Minibinder design against holo-[acyl-carrier-protein] synthase

The target is holo-[acyl-carrier-protein] synthase from Bacillales.

Target sequence: MIYGIGTDLVELKRFQSIDLQRFALRICTKEEIERLPHHPTRFLESLAGRFAAKEAFSKACGTGIGAKLGWLDIEILPNQDGKPVLQIAKQAKMRLFPGKEVHAHVSITHTESYAMAMVVLEEIHNHS

Starting binder sequence: MSLEELQRKLDERLKELEKELGVKIKAEVEFDGNYVLVFFTVKKGELPFMAMVPVKYNEDVDKLVDNIVKAIREKIRAELQ

Predicted complex (target, then binder):
């Protein structure tokens, strides 16, 4: 069952004028930072995509739950095939989805000018 | 201008914006060279969401606050569609 959907579109130009290293430290986990590309263009694109995905996740968070959500509570790392996988810190998951099993699915894409992300939250049925 | 003065003036203006949009807003600002990074969370009912917007620095604190409020309003309105 779909619990929520969020999308976000960010203009890459907005990121060209800020301190990207400092911004990355503000929004990315240690593990995410280790996987950011070294090439400046790739670094900007990857960082903007992660930012879009985290904003999309915050929008997708469902009805009836009041909780604090921080940027570092959301971690996006590639799987074996290079696809992004979004995981939520255990304490944030408990605050956002008490008593529910919710899985996040993410897709990230970009053009020369924009990064876009979509997050779908799936509630897993563990009823028996 | 000090970060404390900017934050205080922003917090006052955000109370007006909260009434205008029917939401709760918490914002924190950080200087980043020629920009101010505005990290904020929005709560409509029980549902939070978070965002960040960069706003060009302005020596005039009142103009800077106006620009931050405008950026936050635009972001929130895009989400409430």
């Amino acid at each position: 069952m779909i619990y929520g959907i969020g999308t976000d579109l960010v203009e890459l130009k907005r990121f060209q004028s800020i301190d990207l290293q400092r911004f990355a430290l503000r929004i990315c986990t240690k593990e995410e930072i280790e996987r950011l590309p070294h090439h400046p263009t790739r670094f900007l694109e990857s960082l903007a995509g992660r930012f879009a995905a985290k904003e999309a996740f915050s929008k997708a968070c469902g009805t009836g739950i009041g909780a604090k959500l921080g940027w570092l509570d959301i971690e996006i790392l590639p799987n074996q095939d290079g696809k992004p996988v979004l995981q939520i810190a255990k304490q944030a998951k408990m605050r956002l989805f008490p008593g529910k099993e919710v899985h996040a699915h993410v897709s990230i894409t970009h053009t020369e000018s924009y990064a876009m992300a979509m997050v779908v939250l799936e509630e897993i049925h563990n009823h028996s | 201008m000090s970060l404390e003065e900017l934050q205080r003036k922003l917090d006052e203006r955000l109370k007006e914006l909260e009434k205008e949009l029917g939401v709760k807003i918490k914002a924190e600002v950080e200087f980043d060279g020629n920009y101010v990074l505005v990290f904020f969370t929005v709560k409509k009912g029980e549902l939070p969401f978070m965002a960040m917007v960069p706003v060009k620095y302005n020596e005039d604190v009142d103009k800077l606050v106006d620009n931050i409020v405008k950026a936050i309003r635009e972001k929130i309105r895009a989400e409430l569609q």

All structures and binding effects described here are computed predictions, and none has been measured.

The first round makes two replacements in the binder, E46->H and P48->S, which together are predicted to improve binding by a large margin. Both old residues only graze the target. H46 now rests against target T63 and shares a backbone hydrogen bond with it, while S48 hydrogen-bonds to the target's G62 backbone and sits against I65. A glycine-rich loop like this one exposes its backbone, so a small polar partner plausibly suits it better than proline. This variant becomes the parent, the design on which further replacements are made.

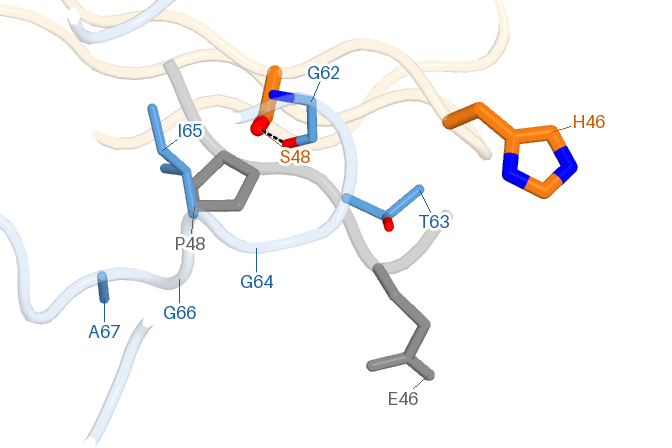
P48->S and E46->H beside target residues G62 to A67, with old side chains gray, new ones orange and the target blue. Throughout, dashed lines are the polar contacts of just the one model drawn; the text counts only contacts that most of the models share.

After E28->M and E30->H, the predicted affinity for the target is much lower. In the parent, both glutamates on the binder's first strand form salt bridges with target R26. The variant has no reliable docking position, possibly because neither new residue offers that arginine a negative charge. The parent stays.

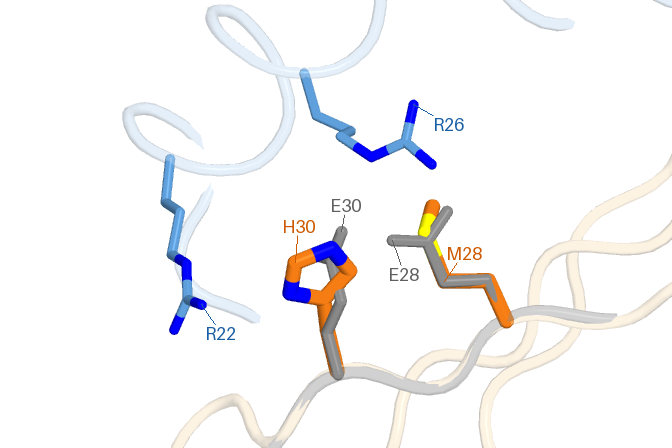
E30->H and E28->M near target R22 and R26, superimposed on the parent's pose.

The model estimates that K26->F with Y35->F diminishes binding. Binder K26 lies against target A67, whereas F26 finds no lasting contact. F35 keeps the tyrosine's contact with target S17 and adds I18. The lost A67 contact or the missing hydroxyl could be responsible, and neither replacement is kept.

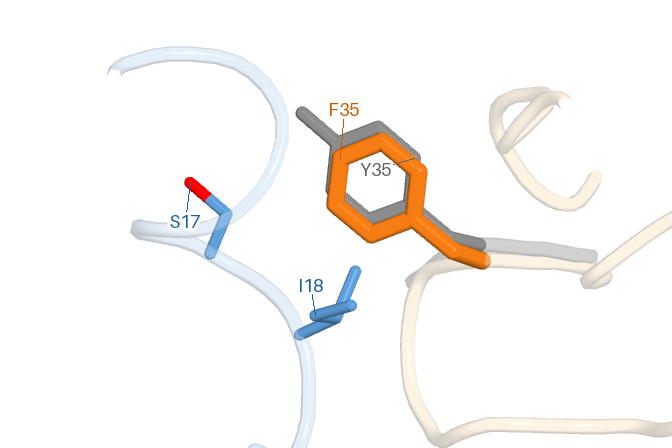
Y35->F beside target S17 and I18.

Against the target, the variant with L37->Y and K43->E is predicted to perform far worse than the parent. Binder L37 nestles against target I18, and K43 only brushes I65. The model cannot place the variant with confidence. Tyrosine may be too large for the leucine's space, though the pair does not isolate that effect. The parent is unchanged.

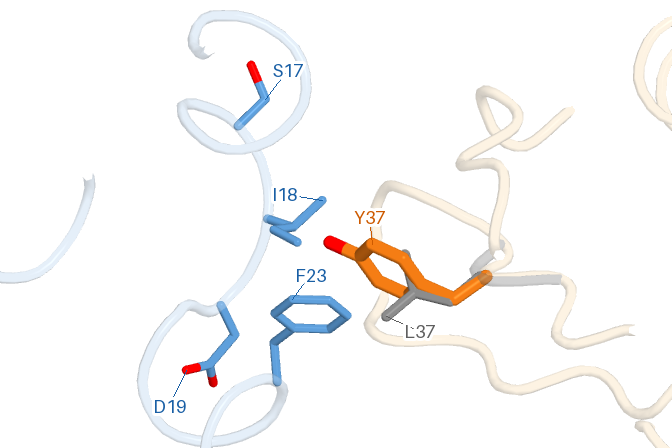
L37->Y near target S17, I18, D19 and F23, superimposed on the parent's pose.

The variant with D32->W and K43->E, set against the parent, is a stronger predicted binder. Binder D32 hydrogen-bonds to the backbone of target D19 but also brings two negative charges together. W32 removes that repulsion and spreads across target D19, R22, F23 and R26, a surface whose aromatic ring and long arginine side chains suit an indole. E43 gains a hydrogen bond to the target's G66 backbone. Elsewhere, binder L37 reaches target F23 and binder L47 and S48 gain hydrogen bonds to the target loop, while the E28 salt bridge lapses. Both replacements carry forward. Since K43->E is acceptable here, L37->Y looks the likelier cause of the previous result.

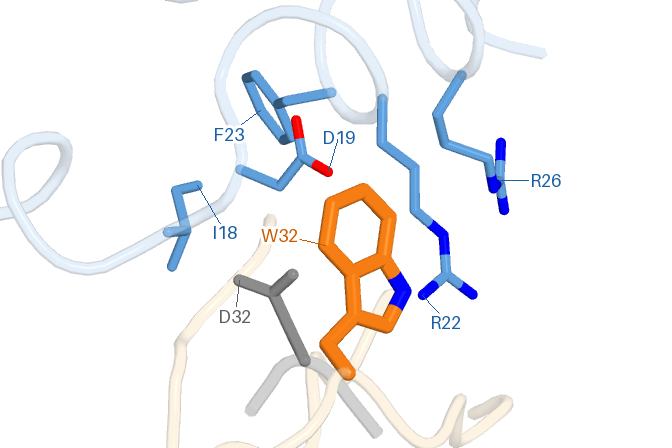
D32->W among target I18, D19, R22, F23 and R26.

Making F39->Y and F49->W in the new parent is expected to impair binding severely. Binder F39, on the second strand, fits against target F23, R26 and W71, and F49 leans on target K59. No dependable complex emerges for the variant. A hydroxyl may be unwelcome in the largely aromatic surroundings of position 39, or tryptophan too bulky at 49. Both are dropped.

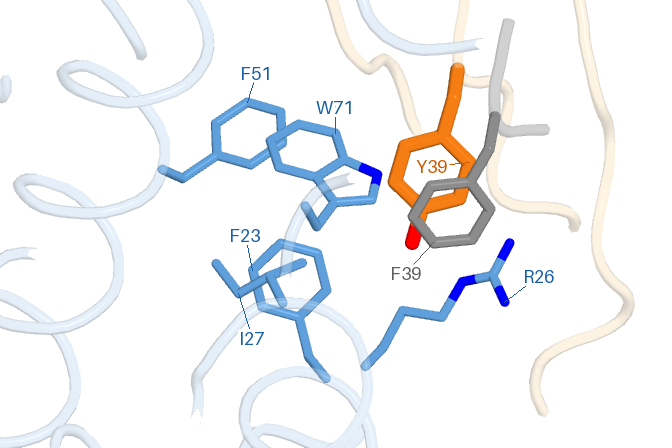
F39->Y among target F23, R26, I27, F51 and W71.

After W32->E and S48->L, the computed affinity is much lower. E32 forms a salt bridge with target R22, but gives up the tryptophan's broad coverage and restores the repulsion with target D19. L48 loses the serine's hydrogen bond to target T63 and its contact with I65, and merely skims S58 and K59. The hydrogen bonds from binder F31 and E43 also disappear. The new salt bridge seems poor compensation, and the parent stands.

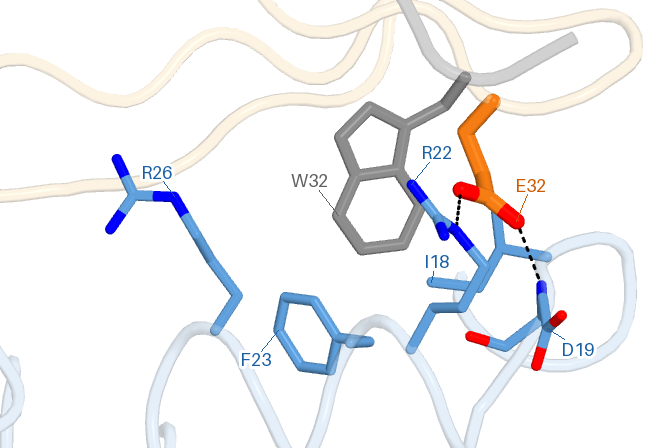
W32->E among target I18, D19, R22, F23 and R26.

The model estimates that F39->Y with F49->Y sharply diminishes binding. Again the binder's phenylalanines are replaced where they meet target F23, R26, W71 and K59, and again the complex is uncertain. The shared F39->Y is a natural suspect, but F49 changes in both rounds too, so either position could be the sensitive one. Both phenylalanines stay.

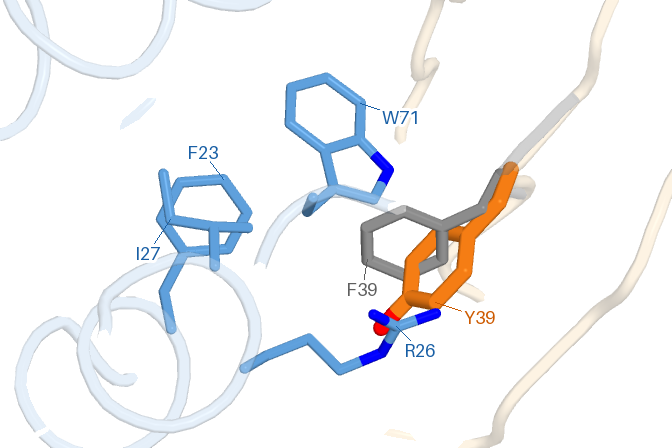
F39->Y near target F23, R26, I27 and W71, superimposed on the parent's pose.

The variant with E43->H and M52->R is expected to perform far worse than the parent. Binder E43 hydrogen-bonds to the target's G66 backbone. M52, on the third strand, lies against target F23 and F51 and makes backbone hydrogen bonds with R14 and E55. The variant has no trustworthy placement. Burying a charge between two phenylalanines would be costly, and histidine may not reproduce the glutamate's bond. The parent is retained.

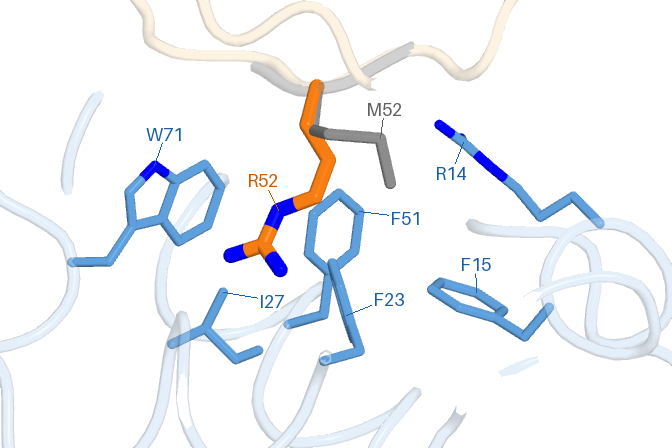
M52->R near target R14, F15, F23, I27, F51 and W71, superimposed on the parent's pose.

The variant with H46->N and M50->Y is a much weaker predicted binder than the parent. Binder H46 now has only a marginal hold on the target, but M50 is surrounded by target K54, S58, L69 and W71, with a backbone hydrogen bond to S58. The variant's position is unresolved. A rigid tyrosine may not fit a pocket that flexible methionine can follow. Neither replacement survives.

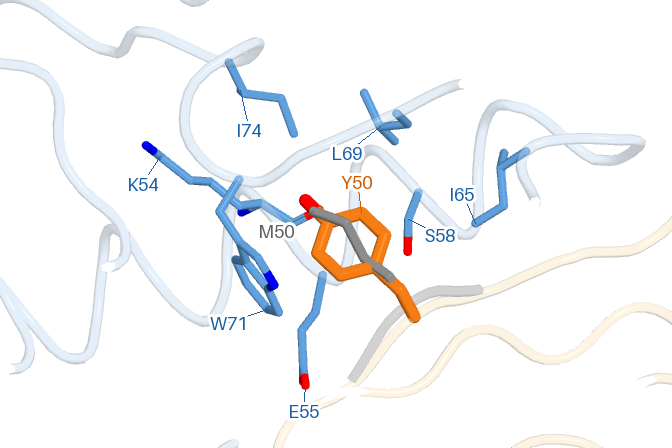
M50->Y near target K54, E55, S58, I65, L69, W71 and I74, superimposed on the parent's pose.

Together, F39->L and A51->L are predicted to impair binding greatly. The first removes the binder's ring from target F23, R26 and W71, and the second adds bulk where alanine only just reaches target E55 and W71. The model finds no convincing arrangement, which could reflect lost aromatic contact, crowding or both. The parent stays.

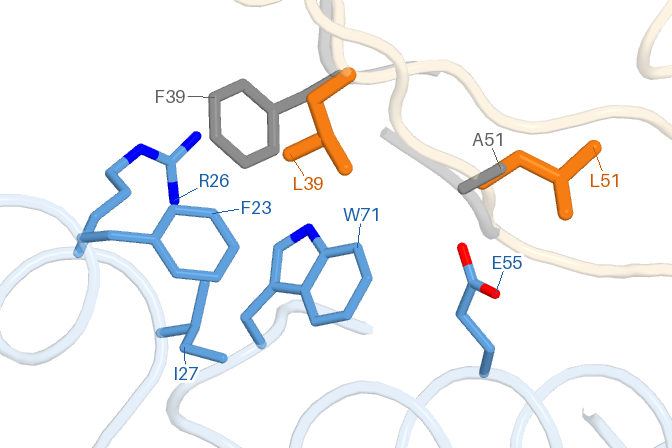
F39->L and A51->L near target F23, R26, I27, E55 and W71, superimposed on the parent's pose.

After T41->N and L47->G, the predicted affinity is higher. Binder T41 hardly reaches target G66, whereas N41 sits against I65 and hydrogen-bonds to the backbones of G66 and L69, a good use of an amide beside an open loop. G47 loses the leucine's backbone bond to target G62, but binder S48 shifts its hydrogen bonding from T63 to G62. Binder K26 regains target A67 and E28 regains R26, while F49 leaves K59. The asparagine offers the more direct explanation, although glycine may help the strand settle. This becomes the parent.

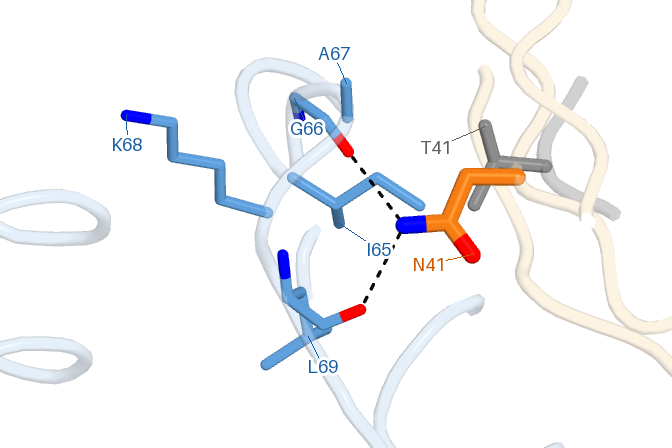
T41->N beside target I65, G66, A67, K68 and L69.

The model estimates that E43->Q with M52->L greatly diminishes binding. Binder E43 by now touches target G64 and hydrogen-bonds to the backbones of I65 and G66, and M52 still meets F23 and F51. Although both replacements are conservative, the variant cannot be docked reliably. Carboxylate may accept those bonds better than an amide, or branched leucine may fit less well than methionine. Both are discarded.

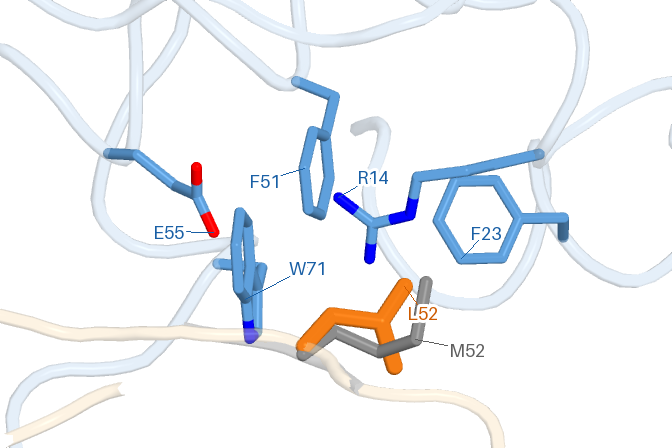
M52->L near target R14, F23, F51, E55 and W71, superimposed on the parent's pose.

The variant with S48->T and K75->E is predicted to perform far worse than the parent. Binder S48 hydrogen-bonds to target G62 and touches I65, while K75, on the second helix, sits loosely near target D8 and E55. No credible pose results. Threonine's extra methyl could crowd the loop, and E75 would put an acid near the target's acids. The parent is kept.

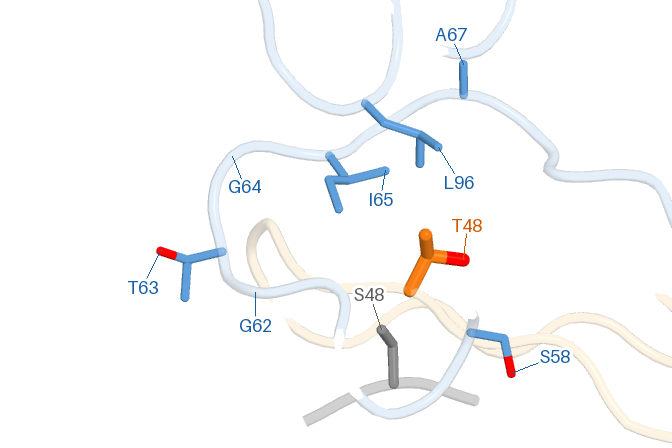
S48->T near target S58, G62, T63, G64, I65, A67 and L96.

The variant with F31->Q and V53->W is a much weaker computed binder than the parent. Binder F31 makes a backbone hydrogen bond to target R22, which Q31 loses, while W53 turns the valine's faint contact with target R14 into a fuller one. These contacts do not readily explain so large a drop; a disturbance of the binder's own sheet is possible. Neither is adopted.

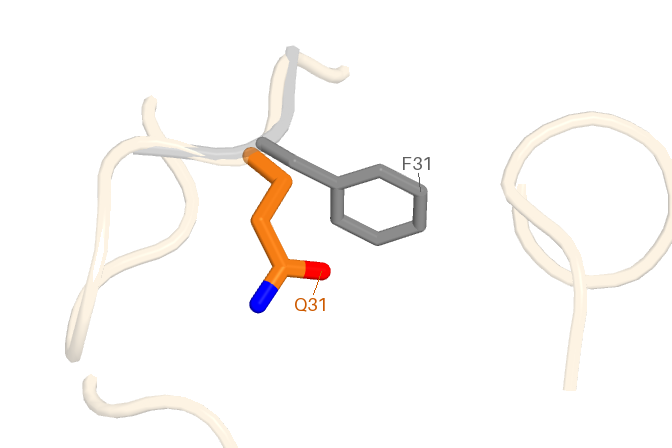
F31->Q in the binder, with no target residue close enough to be drawn.

Combining P54->I and K56->E is predicted to improve binding. Binder P54 only grazes target R14, whereas I54 makes a hydrophobic contact with target I18, and isoleucine generally suits a strand better than proline. Position 56 has no persistent target contact with either residue, and binder M52 loses its backbone bond to target E55. I54 is the more visible explanation, though a charge effect from E56 cannot be excluded. Both are kept.

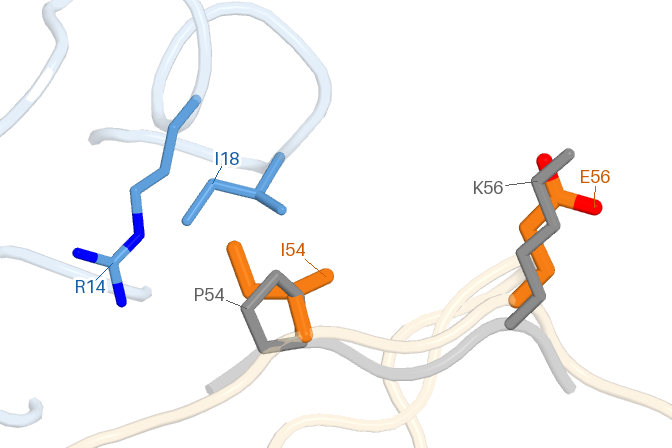
P54->I and K56->E with target R14 and I18.

This last variant is the best overall, with a confidently modelled interface and far better predicted binding than the start. It carries D32->W, T41->N, K43->E, E46->H, L47->G, P48->S, P54->I and K56->E.

Final binder sequence: MSLEELQRKLDERLKELEKELGVKIKAEVEFWGNYVLVFFNVEKGHGSFMAMVIVEYNEDVDKLVDNIVKAIREKIRAELQ

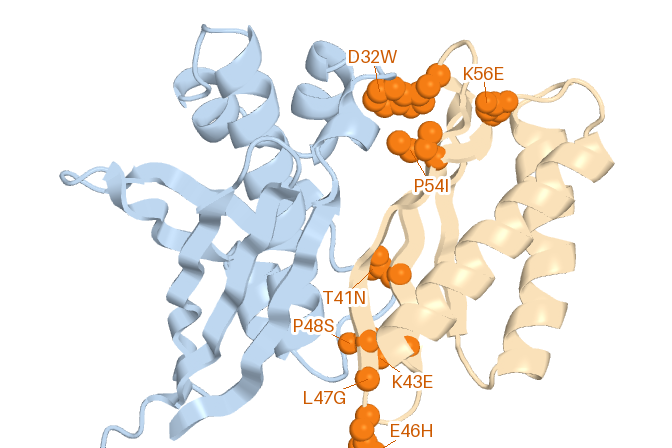
The final complex, with the target pale blue, the binder pale orange and side chains that differ from the start as orange spheres.

The predictions favor a binder sheet that covers the target's hydrophobic surface and hydrogen-bonds to its G62 to L69 loop, though paired replacements leave each position's share uncertain. The hydrophobic side calls for tryptophan at binder position 32 over target I18 to F23, aliphatic residues at 37 and 54 against I18, and phenylalanine at 39 against F23 and W71. Flexible methionines are favored at 50, by target L69 and W71, and at 52, by F23 and F51. The loop is best served by binder N41, E43 and a small serine at 48. Glutamates at 28 and 30 pair with target R26, E79 pairs with target K59, and F31 supplies a backbone bond to target R22. The predictions argue against acids facing target D19 or lying at binder position 75, added bulk at 37, 48, 50 or 51, and even conservative replacements at 39, 43 and 52.